A glutamate on one of the target's helices is the hub of this site, with several residues of the starting antibody Fv gathered around it. The target is holo-[acyl-carrier-protein] synthase from a Nitrospinota bacterium, possibly just one domain of it. Every structure and binding effect described here is computed, not measured.

Target sequence: MIDFSATLAGGPAIRAGVDICSQYRIRHAAERHGERFIHQVFTEREIAYCSTQADPYPSYTARFAAKEAVMKLLGKGVWVIPFTNVEVGRGAEGRPFIILTGKAEELARELGIKSMDVTISHEKDGYAVAFVTALADPKKPSSGR

Starting Fv: VH: QVQLVQSGAELKKPGSSVKVSCKASGYDFTRYLMNWVKQAPGQGLEWIGRIDPLIGSTHYNQDFKDKATLTVDKSTNTAYMELSSLRSEDTAVYYCARRKKSALADWGQGTLVTVSS VL: DIQMTQSPSTLSASVGDRVTITCKASENIYKYLSWYQQKPGKAPKLLIYGASNLQTGVPSRFSGSGSGTDFTLTISSLQPDDFATYYCGQLKGNTTTFGQGTKVEVK

A model of the two together, with the target as the first chain:
Amino acid sequence: MIDFSATLAGGPAIRAGVDICSQYRIRHAAERHGERFIHQVFTEREIAYCSTQADPYPSYTARFAAKEAVMKLLGKGVWVIPFTNVEVGRGAEGRPFIILTGKAEELARELGIKSMDVTISHEKDGYAVAFVTALADPKKPSSGR
Amino acid sequence: QVQLVQSGAELKKPGSSVKVSCKASGYDFTRYLMNWVKQAPGQGLEWIGRIDPLIGSTHYNQDFKDKATLTVDKSTNTAYMELSSLRSEDTAVYYCARRKKSALADWGQGTLVTVSS
Amino acid sequence: DIQMTQSPSTLSASVGDRVTITCKASENIYKYLSWYQQKPGKAPKLLIYGASNLQTGVPSRFSGSGSGTDFTLTISSLQPDDFATYYCGQLKGNTTTFGQGTKVEVK
Repeated sequence: MIDFSATLAGGPAIRAGVDICSQYRIRHAAERHGERFIHQVFTEREIAYCSTQADPYPSYTARFAAKEAVMKLLGKGVWVIPFTNVEVGRGAEGRPFIILTGKAEELARELGIKSMDVTISHEKDGYAVAFVTALADPKKPSSGR
Repeated sequence: QVQLVQSGAELKKPGSSVKVSCKASGYDFTRYLMNWVKQAPGQGLEWIGRIDPLIGSTHYNQDFKDKATLTVDKSTNTAYMELSSLRSEDTAVYYCARRKKSALADWGQGTLVTVSS
Repeated sequence: DIQMTQSPSTLSASVGDRVTITCKASENIYKYLSWYQQKPGKAPKLLIYGASNLQTGVPSRFSGSGSGTDFTLTISSLQPDDFATYYCGQLKGNTTTFGQGTKVEVK
């Protein structure tokens, strides 16, 4: 048996965030607020990619879930962080990755975040779920000081 | 303020090549896609292609796939379009344009390329 | 490729006229459509993005409507500065295509 509460003392900090989002919520927000909602939430690179799909809304929903998952991982507190400061990029073979800018980047640096990874799953007409993990610098050693 | 400043007019002979530059300022160069558009004399707008300055990936109009090559230099915030094997029908004004709000929001002043024997 | 059919090709109008230009896409482009104005010797200028949103600094006499495949640019009361060529452009997918253009000229 390994007791991880004791064995992780002084190791790297692990952070996580998860979010589930319905496609209906995103379509409804876009219908009520028009293109203003899309351009306020998604970066131009994200919009360009989502537009390549016959129906862009499953891809928008997945990205919204990922942005929310990152916000939860950061635990932003009093920070006001625009959704566009968290971008979902596409890497090799279409694998998603996270790009942080502006206030999201600033907060991640303050938290000592060194790496971040994302995974996304969704259904055609249902929900998207995004799970984000990060490794951060260990907290300063308590002094023997 | 956003500015896209293109290189000057070019006079070229058939069979040669030309490289047009587009220097961007006033925004984060890697956050937005850069597009290139051709307008032959008295003609409409024809999209050539686009480049993602962050990762260098490109998409081309099929008609320009073997004619145009798009590149960027992130250190100078400059996009480039090279046209190869120039022919008289390549005579046109060429524009760079930044994609924002799912539109070509900001345009360079244009570069006239003239191909004559 | 998504084709854009713009009409009319040329439109003769007088100051004060209501001008309507249409653009039809070969497939559903949702609201990934924009309108541009171009004057001789100048670069195109964005007027409308997202089918219906007025670009900053563009006069309110310009408006856009439509979604899917059928789109309209309207100039409610033509002004002398509005004699120009107008283009629609679609930005859905990996490629961009323009309509052939509409020249608005003095009657």

Binder residues are marked VH or VL and numbered sequentially along each chain; unmarked residues are the target's. Each variant is made from the template, the best design so far.

## Variant 1: three VL loops

The changes are VL Y30N, VL G50P and VL K92V. The tyrosine lies against A54, D55 and P56, the glycine grazes E35, and the lysine hydrogen-bonds to the S51 and Q53 backbones. Following these changes, the complex shows greatly impaired predicted binding. No reliable pose emerges, so the cause stays open.

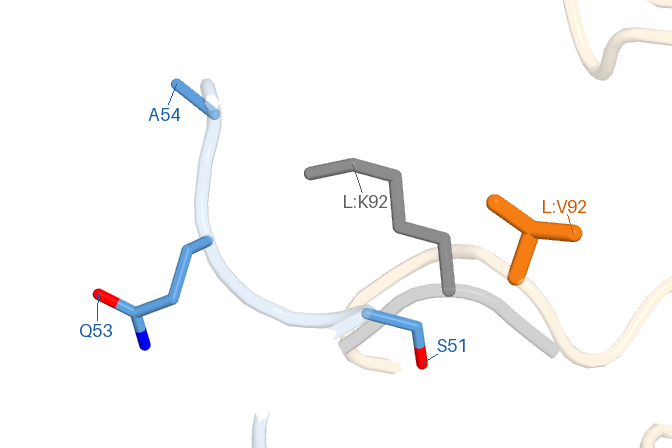
VL K92V near S51, Q53 and A54, with the old side chain gray, the new orange and target residues blue. Dashes in these pictures mark polar contacts in a single prediction; a bond that most other predictions lack is treated as absent in the text.

## Variant 2: both CDR3 loops

VH R99M and VH S102Y replace a salt-bridge partner and a hydrogen-bond partner of E44, while VL G93W replaces a glycine bonded to S51. Modelled with the target, this variant is seemingly a far weaker binder. Its placement is uncertain; lost charge and added bulk are both plausible causes.

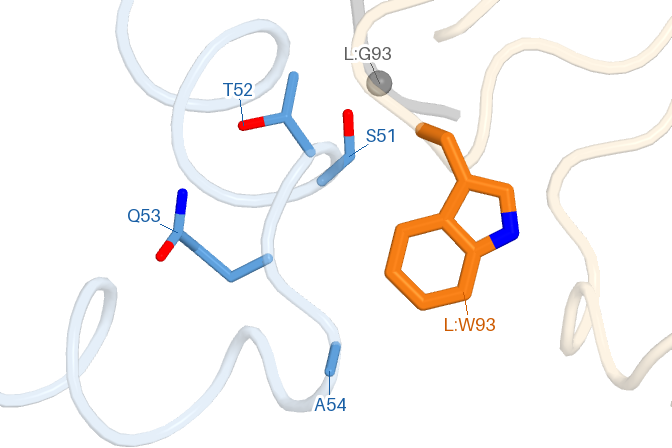
VL G93W beside S51, T52, Q53 and A54.

## Variant 3: two arginines and a tyrosine

VH R31L and VH R99Q replace arginines paired with E87 and E44, respectively. VL Y32V replaces a ring touching S51, P56 and Y60. When these are applied, modelled binding should weaken sharply. All three new side chains merely brush the target, and nearby VL contacts rearrange, suggesting a shifted fit.

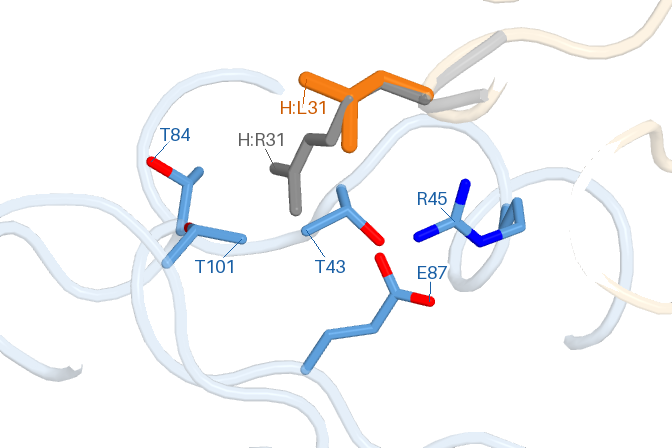
VH R31L with T43, R45, T84, E87 and T101.

## Variant 4: CDR-H2 and the CDR3 loops

VH L54P, VH R99Y and VL K92I alter residues that respectively rest on R45, pair with E44 and bond to S51 and Q53. Compared with the template, they are predicted to reduce affinity greatly. Without a dependable pose, contacts cannot explain the loss.

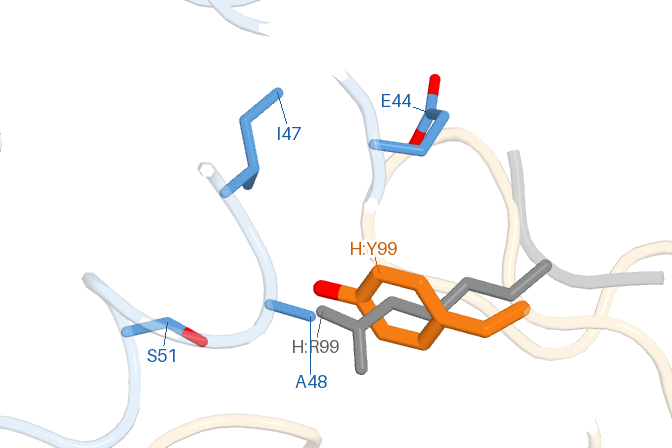
VH R99Y near E44, I47, A48 and S51.

## Variant 5: polar contacts

VH D52G replaces the salt-bridge partner of R45, VL Y32N the hydrogen-bond partner of Y60, and VL K92L that of S51 and Q53. This variant is expected to leave the Fv much less able to bind. It finds no convincing pose, perhaps because several polar anchors go together.

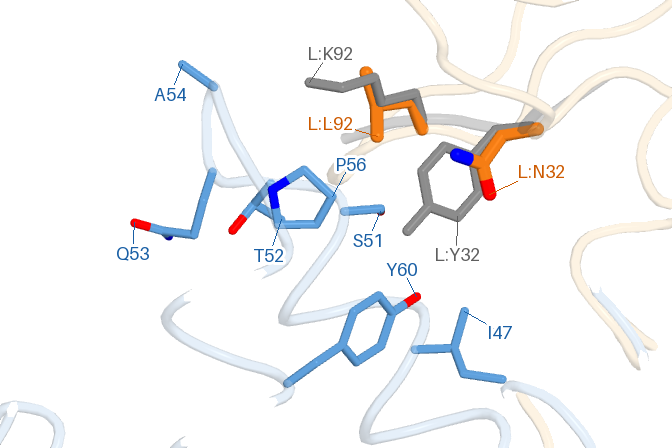
VL K92L and VL Y32N, laid onto the template's pose, near S51, Q53, P56 and Y60.

## Variant 6: around R45

VH D52K and VH L54F change two partners of R45, and VL L91M changes a residue skimming S51. When you put these into the binder, predicted affinity falls steeply. No trustworthy pose results, though a lysine facing R45 would plausibly turn attraction into repulsion.

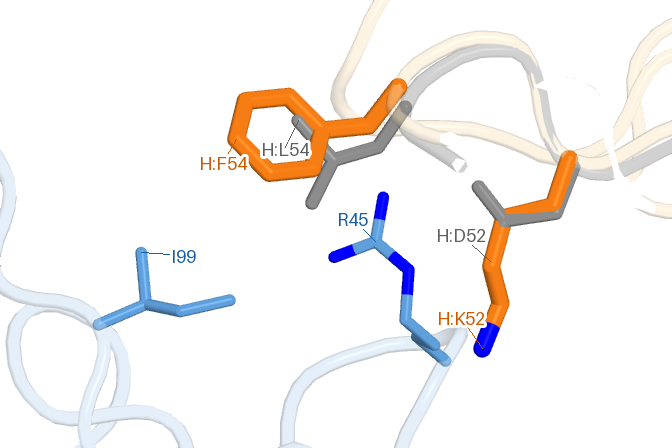
VH L54F and VH D52K, laid onto the template's pose, near target R45 and I99.

## Variant 7: two basic residues and CDR-L2

VH R31L replaces the partner of T84 and E87, VH K101S a lysine lying on H39, and VL N53H an asparagine grazing E35. Following these changes, the complex shows impaired predicted binding. The serine keeps contact with H39 and the histidine settles against E35 and R36, but the leucine makes little contact. Losing two positive charges near acidic residues may outweigh the gains.

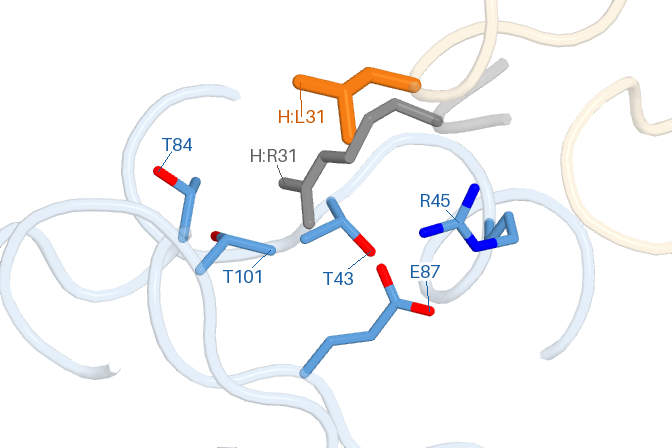
VH R31L among T43, R45, T84, E87 and T101.

## Variant 8: shorter side chains

VH R99A, VH K101N and VL Y30S shorten the residues meeting E44, H39 and the A54–P56 stretch, respectively. The modelled variant is seemingly a much weaker binder. It cannot be placed with confidence, possibly because too much contact surface is gone.

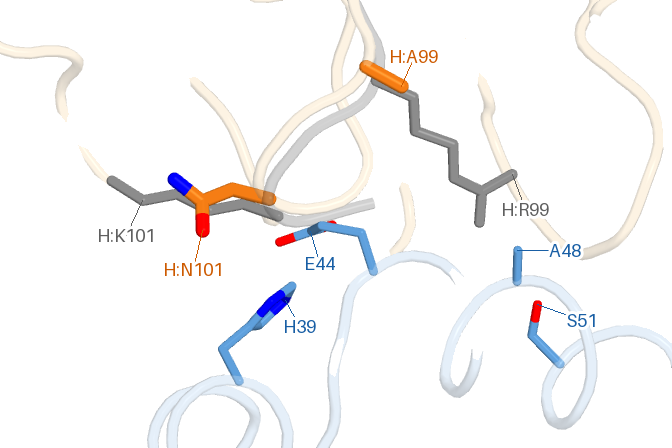
VH K101N and VH R99A with H39, E44, A48 and S51.

## Variant 9: around A48 and S51

VH L33F and VL L91N replace leucines that just reach A48 and S51, respectively. VL Y32F removes the hydroxyl bonded to Y60. When these are applied, modelled binding should strengthen, and this variant replaces the starting design as template.

VH F33 now covers R45 and A48, VL F32 lies against I47 and S51, and VL N91 still only grazes S51. Better aromatic packing along the helix is a likely reason, though no change is tested alone.

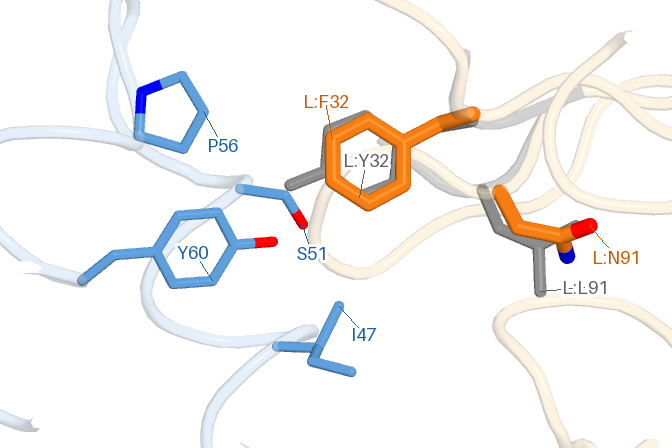
VL Y32F and VL L91N near I47, S51, P56 and Y60.

## Variant 10: a CDR-L3 glycine

VL G93Q adds a side chain where the backbone bonds to S51. Compared with the template, it is predicted to reduce affinity severely. A backbone bond to S51 remains, but VH R99 loses its salt bridge and VL F32 leaves I47. The added bulk probably displaces the wider interface.

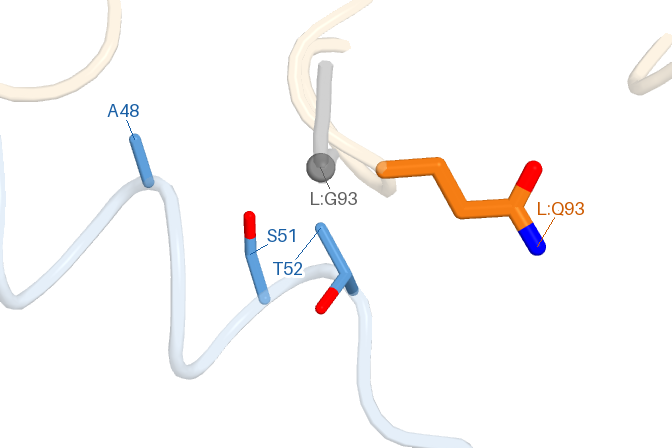
VL G93Q beside A48, S51 and T52.

## Variant 11: a CDR-H1 tyrosine

VH Y32G removes a ring resting on E44. The variant is expected to leave the Fv less able to bind. Glycine makes no lasting target contact, which suggests that E44 benefits from packing as well as charge pairing.

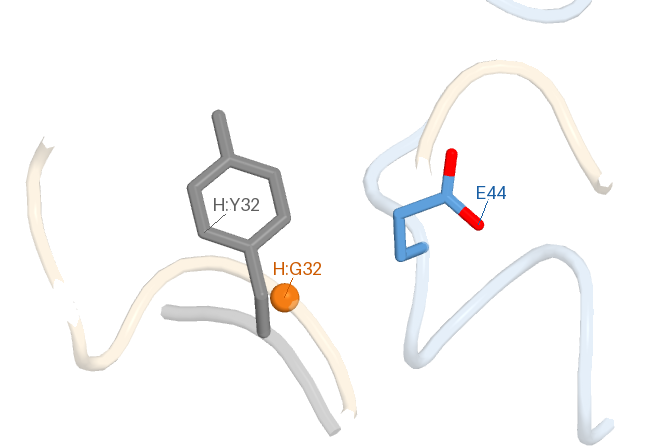
VH Y32G next to E44.

## Variant 12: CDR-H1 and CDR-H3

VH R31K changes an arginine that only brushes the target in this template. VH K101G and VH S102Y change residues whose backbones bond to E44, the lysine also lying on H39. When you put these in, predicted affinity falls.

The tyrosine reaches E35, I47 and Y60, but its backbone bond to E44 is gone, as are the lysine's packing on H39 and the VH R99 salt bridge. The new contacts apparently do not repay a looser hold on E44.

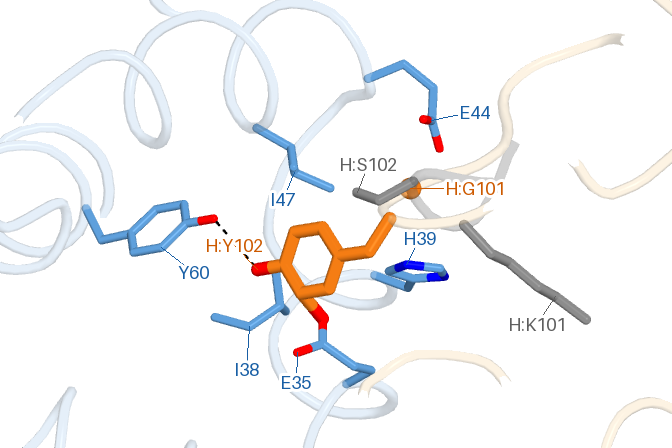
VH S102Y and VH K101G with E35, H39, E44, I47 and Y60.

## Variant 13: facing H39

VH K101Y alone replaces the lysine lying on H39. Following this change, the complex shows improved predicted binding, and the variant becomes the template. The tyrosine keeps the H39 packing and the backbone bond to E44, and adds a backbone bond to H39. Serine makes that bond too in variant 7, so the gain may owe more to a ring meeting the histidine.

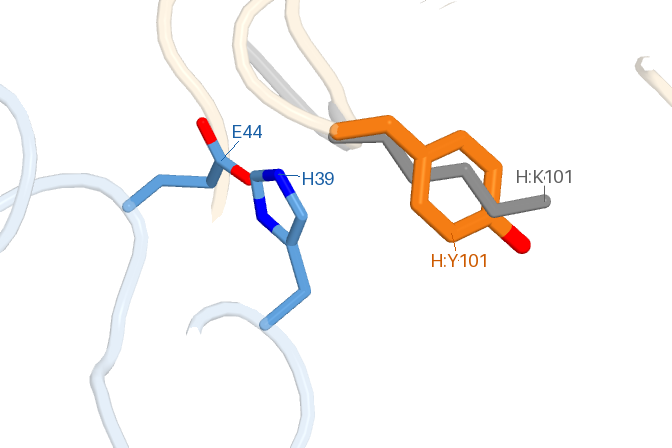
VH K101Y with H39 and E44.

## Variant 14: the CDR-H3 serine

VH S102H enlarges a residue bonded through its backbone to E44. Modelled in the complex, the variant is seemingly a weaker binder. Histidine keeps that bond and reaches I47, but VL F32 shifts from I47 to P56 and the VH R99 salt bridge breaks. The same shifts accompany tyrosine in variant 12, suggesting little room here.

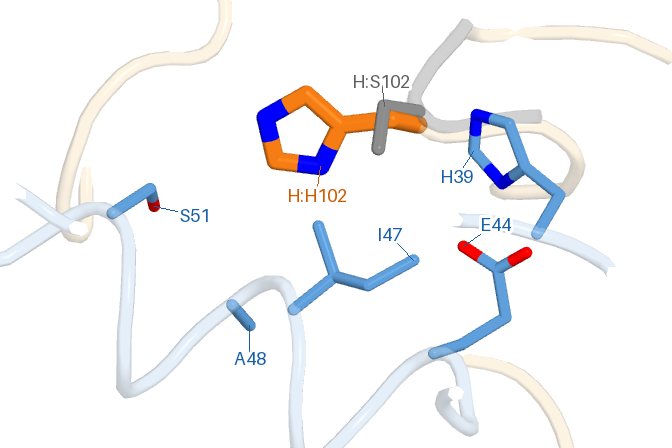
VH S102H among H39, E44, I47, A48 and S51.

## Variant 15: the periphery

VH G56D and VL T96S alter residues with no stable target contact, and VL N53T one that skims E35 and R36. When these are applied, modelled binding should persist about unchanged, and the template stays. Threonine only grazes E35 and the other two remain unengaged, which probably explains the similar result.

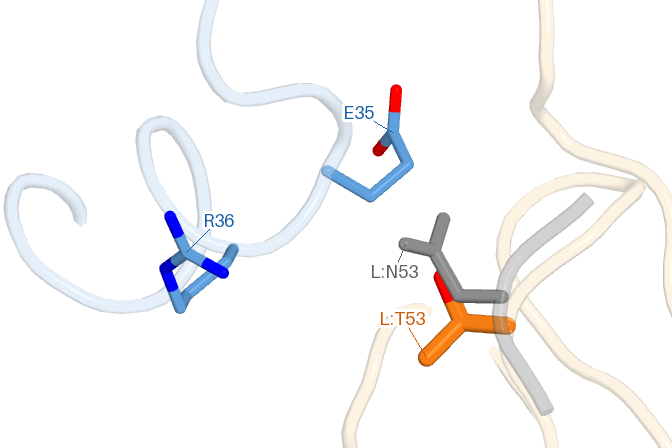
VL N53T near E35 and R36.

## Variant 16: CDR-L2 and CDR-L3

VL N53L replaces the asparagine skimming E35 and R36, VL N91D the one grazing S51, and VL T96S an unengaged threonine. Compared with the template, they are predicted to enhance affinity, and all are carried forward.

Leucine rests against E35 and R36, presumably on the nonpolar stems of their side chains. The other two gain no contacts, so leucine is the likeliest contributor, although its effect is not isolated.

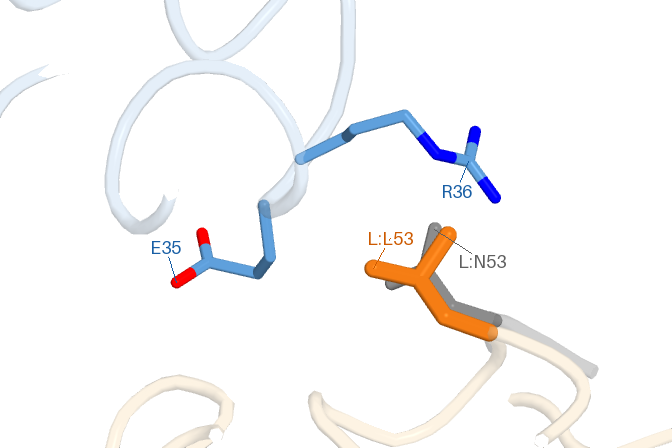
VL N53L near E35 and R36.

## Variant 17: facing E44

VH R99P replaces the arginine salt-bridged to E44. The variant is expected to leave the Fv less able to bind. Proline scarcely reaches E44. The lost charge pair fits the decline of every variant that replaces this arginine, though proline may also distort the loop.

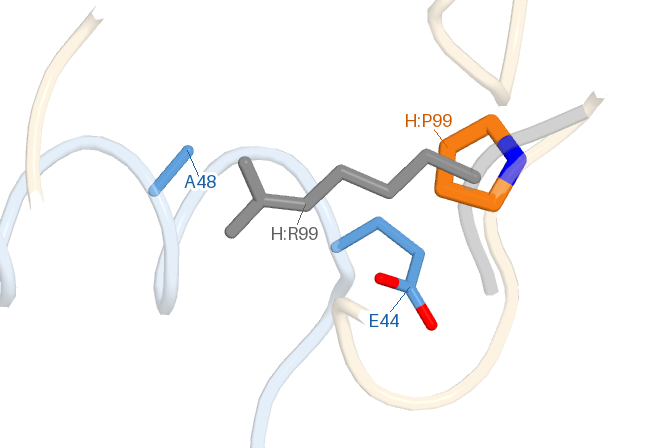
VH R99P with E44 and A48.

## What the target favors

The best design is variant 16, predicted to bind far better than the start, with a confidently modelled interface. It carries VH L33F, VH K101Y, VL Y32F, VL N53L, VL L91D and VL T96S.

Final Fv: VH: QVQLVQSGAELKKPGSSVKVSCKASGYDFTRYFMNWVKQAPGQGLEWIGRIDPLIGSTHYNQDFKDKATLTVDKSTNTAYMELSSLRSEDTAVYYCARRKYSALADWGQGTLVTVSS VL: DIQMTQSPSTLSASVGDRVTITCKASENIYKFLSWYQQKPGKAPKLLIYGASLLQTGVPSRFSGSGSGTDFTLTISSLQPDDFATYYCGQDKGNTSTFGQGTKVEVK

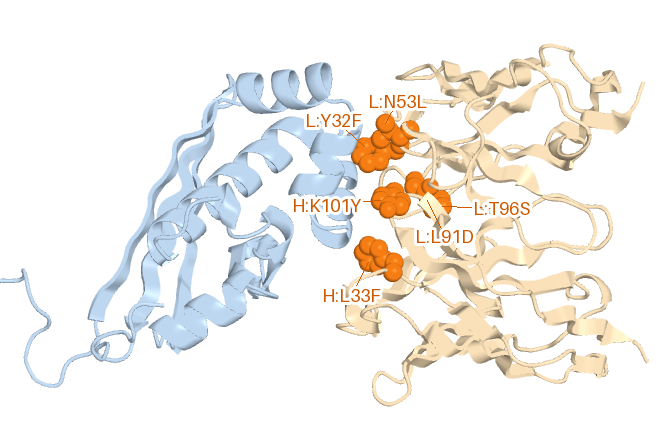
The final complex, with the target pale blue, the binder pale orange and side chains that differ from the start as orange spheres.

The predictions favor opposite charges facing the central pair: VH R99 for E44 and VH D52 for R45. Around them they favor rings, with VH Y32 on E44, VH F33 on R45 and A48, VH Y101 on H39, and VL F32 on I47 and S51. Leucine suits VH 54 against R45 and VL 53 against E35 and R36. VL Y30 and VL K92 hold the S51–P56 stretch through packing and hydrogen bonds, though neither is tested alone.

The predictions disfavor bulk at VL G93 and VH S102, where small residues let the backbone approach the target. They also argue against removing the VH Y32 ring, disturbing either central salt bridge, or adding contacts at the cost of the hold on E44.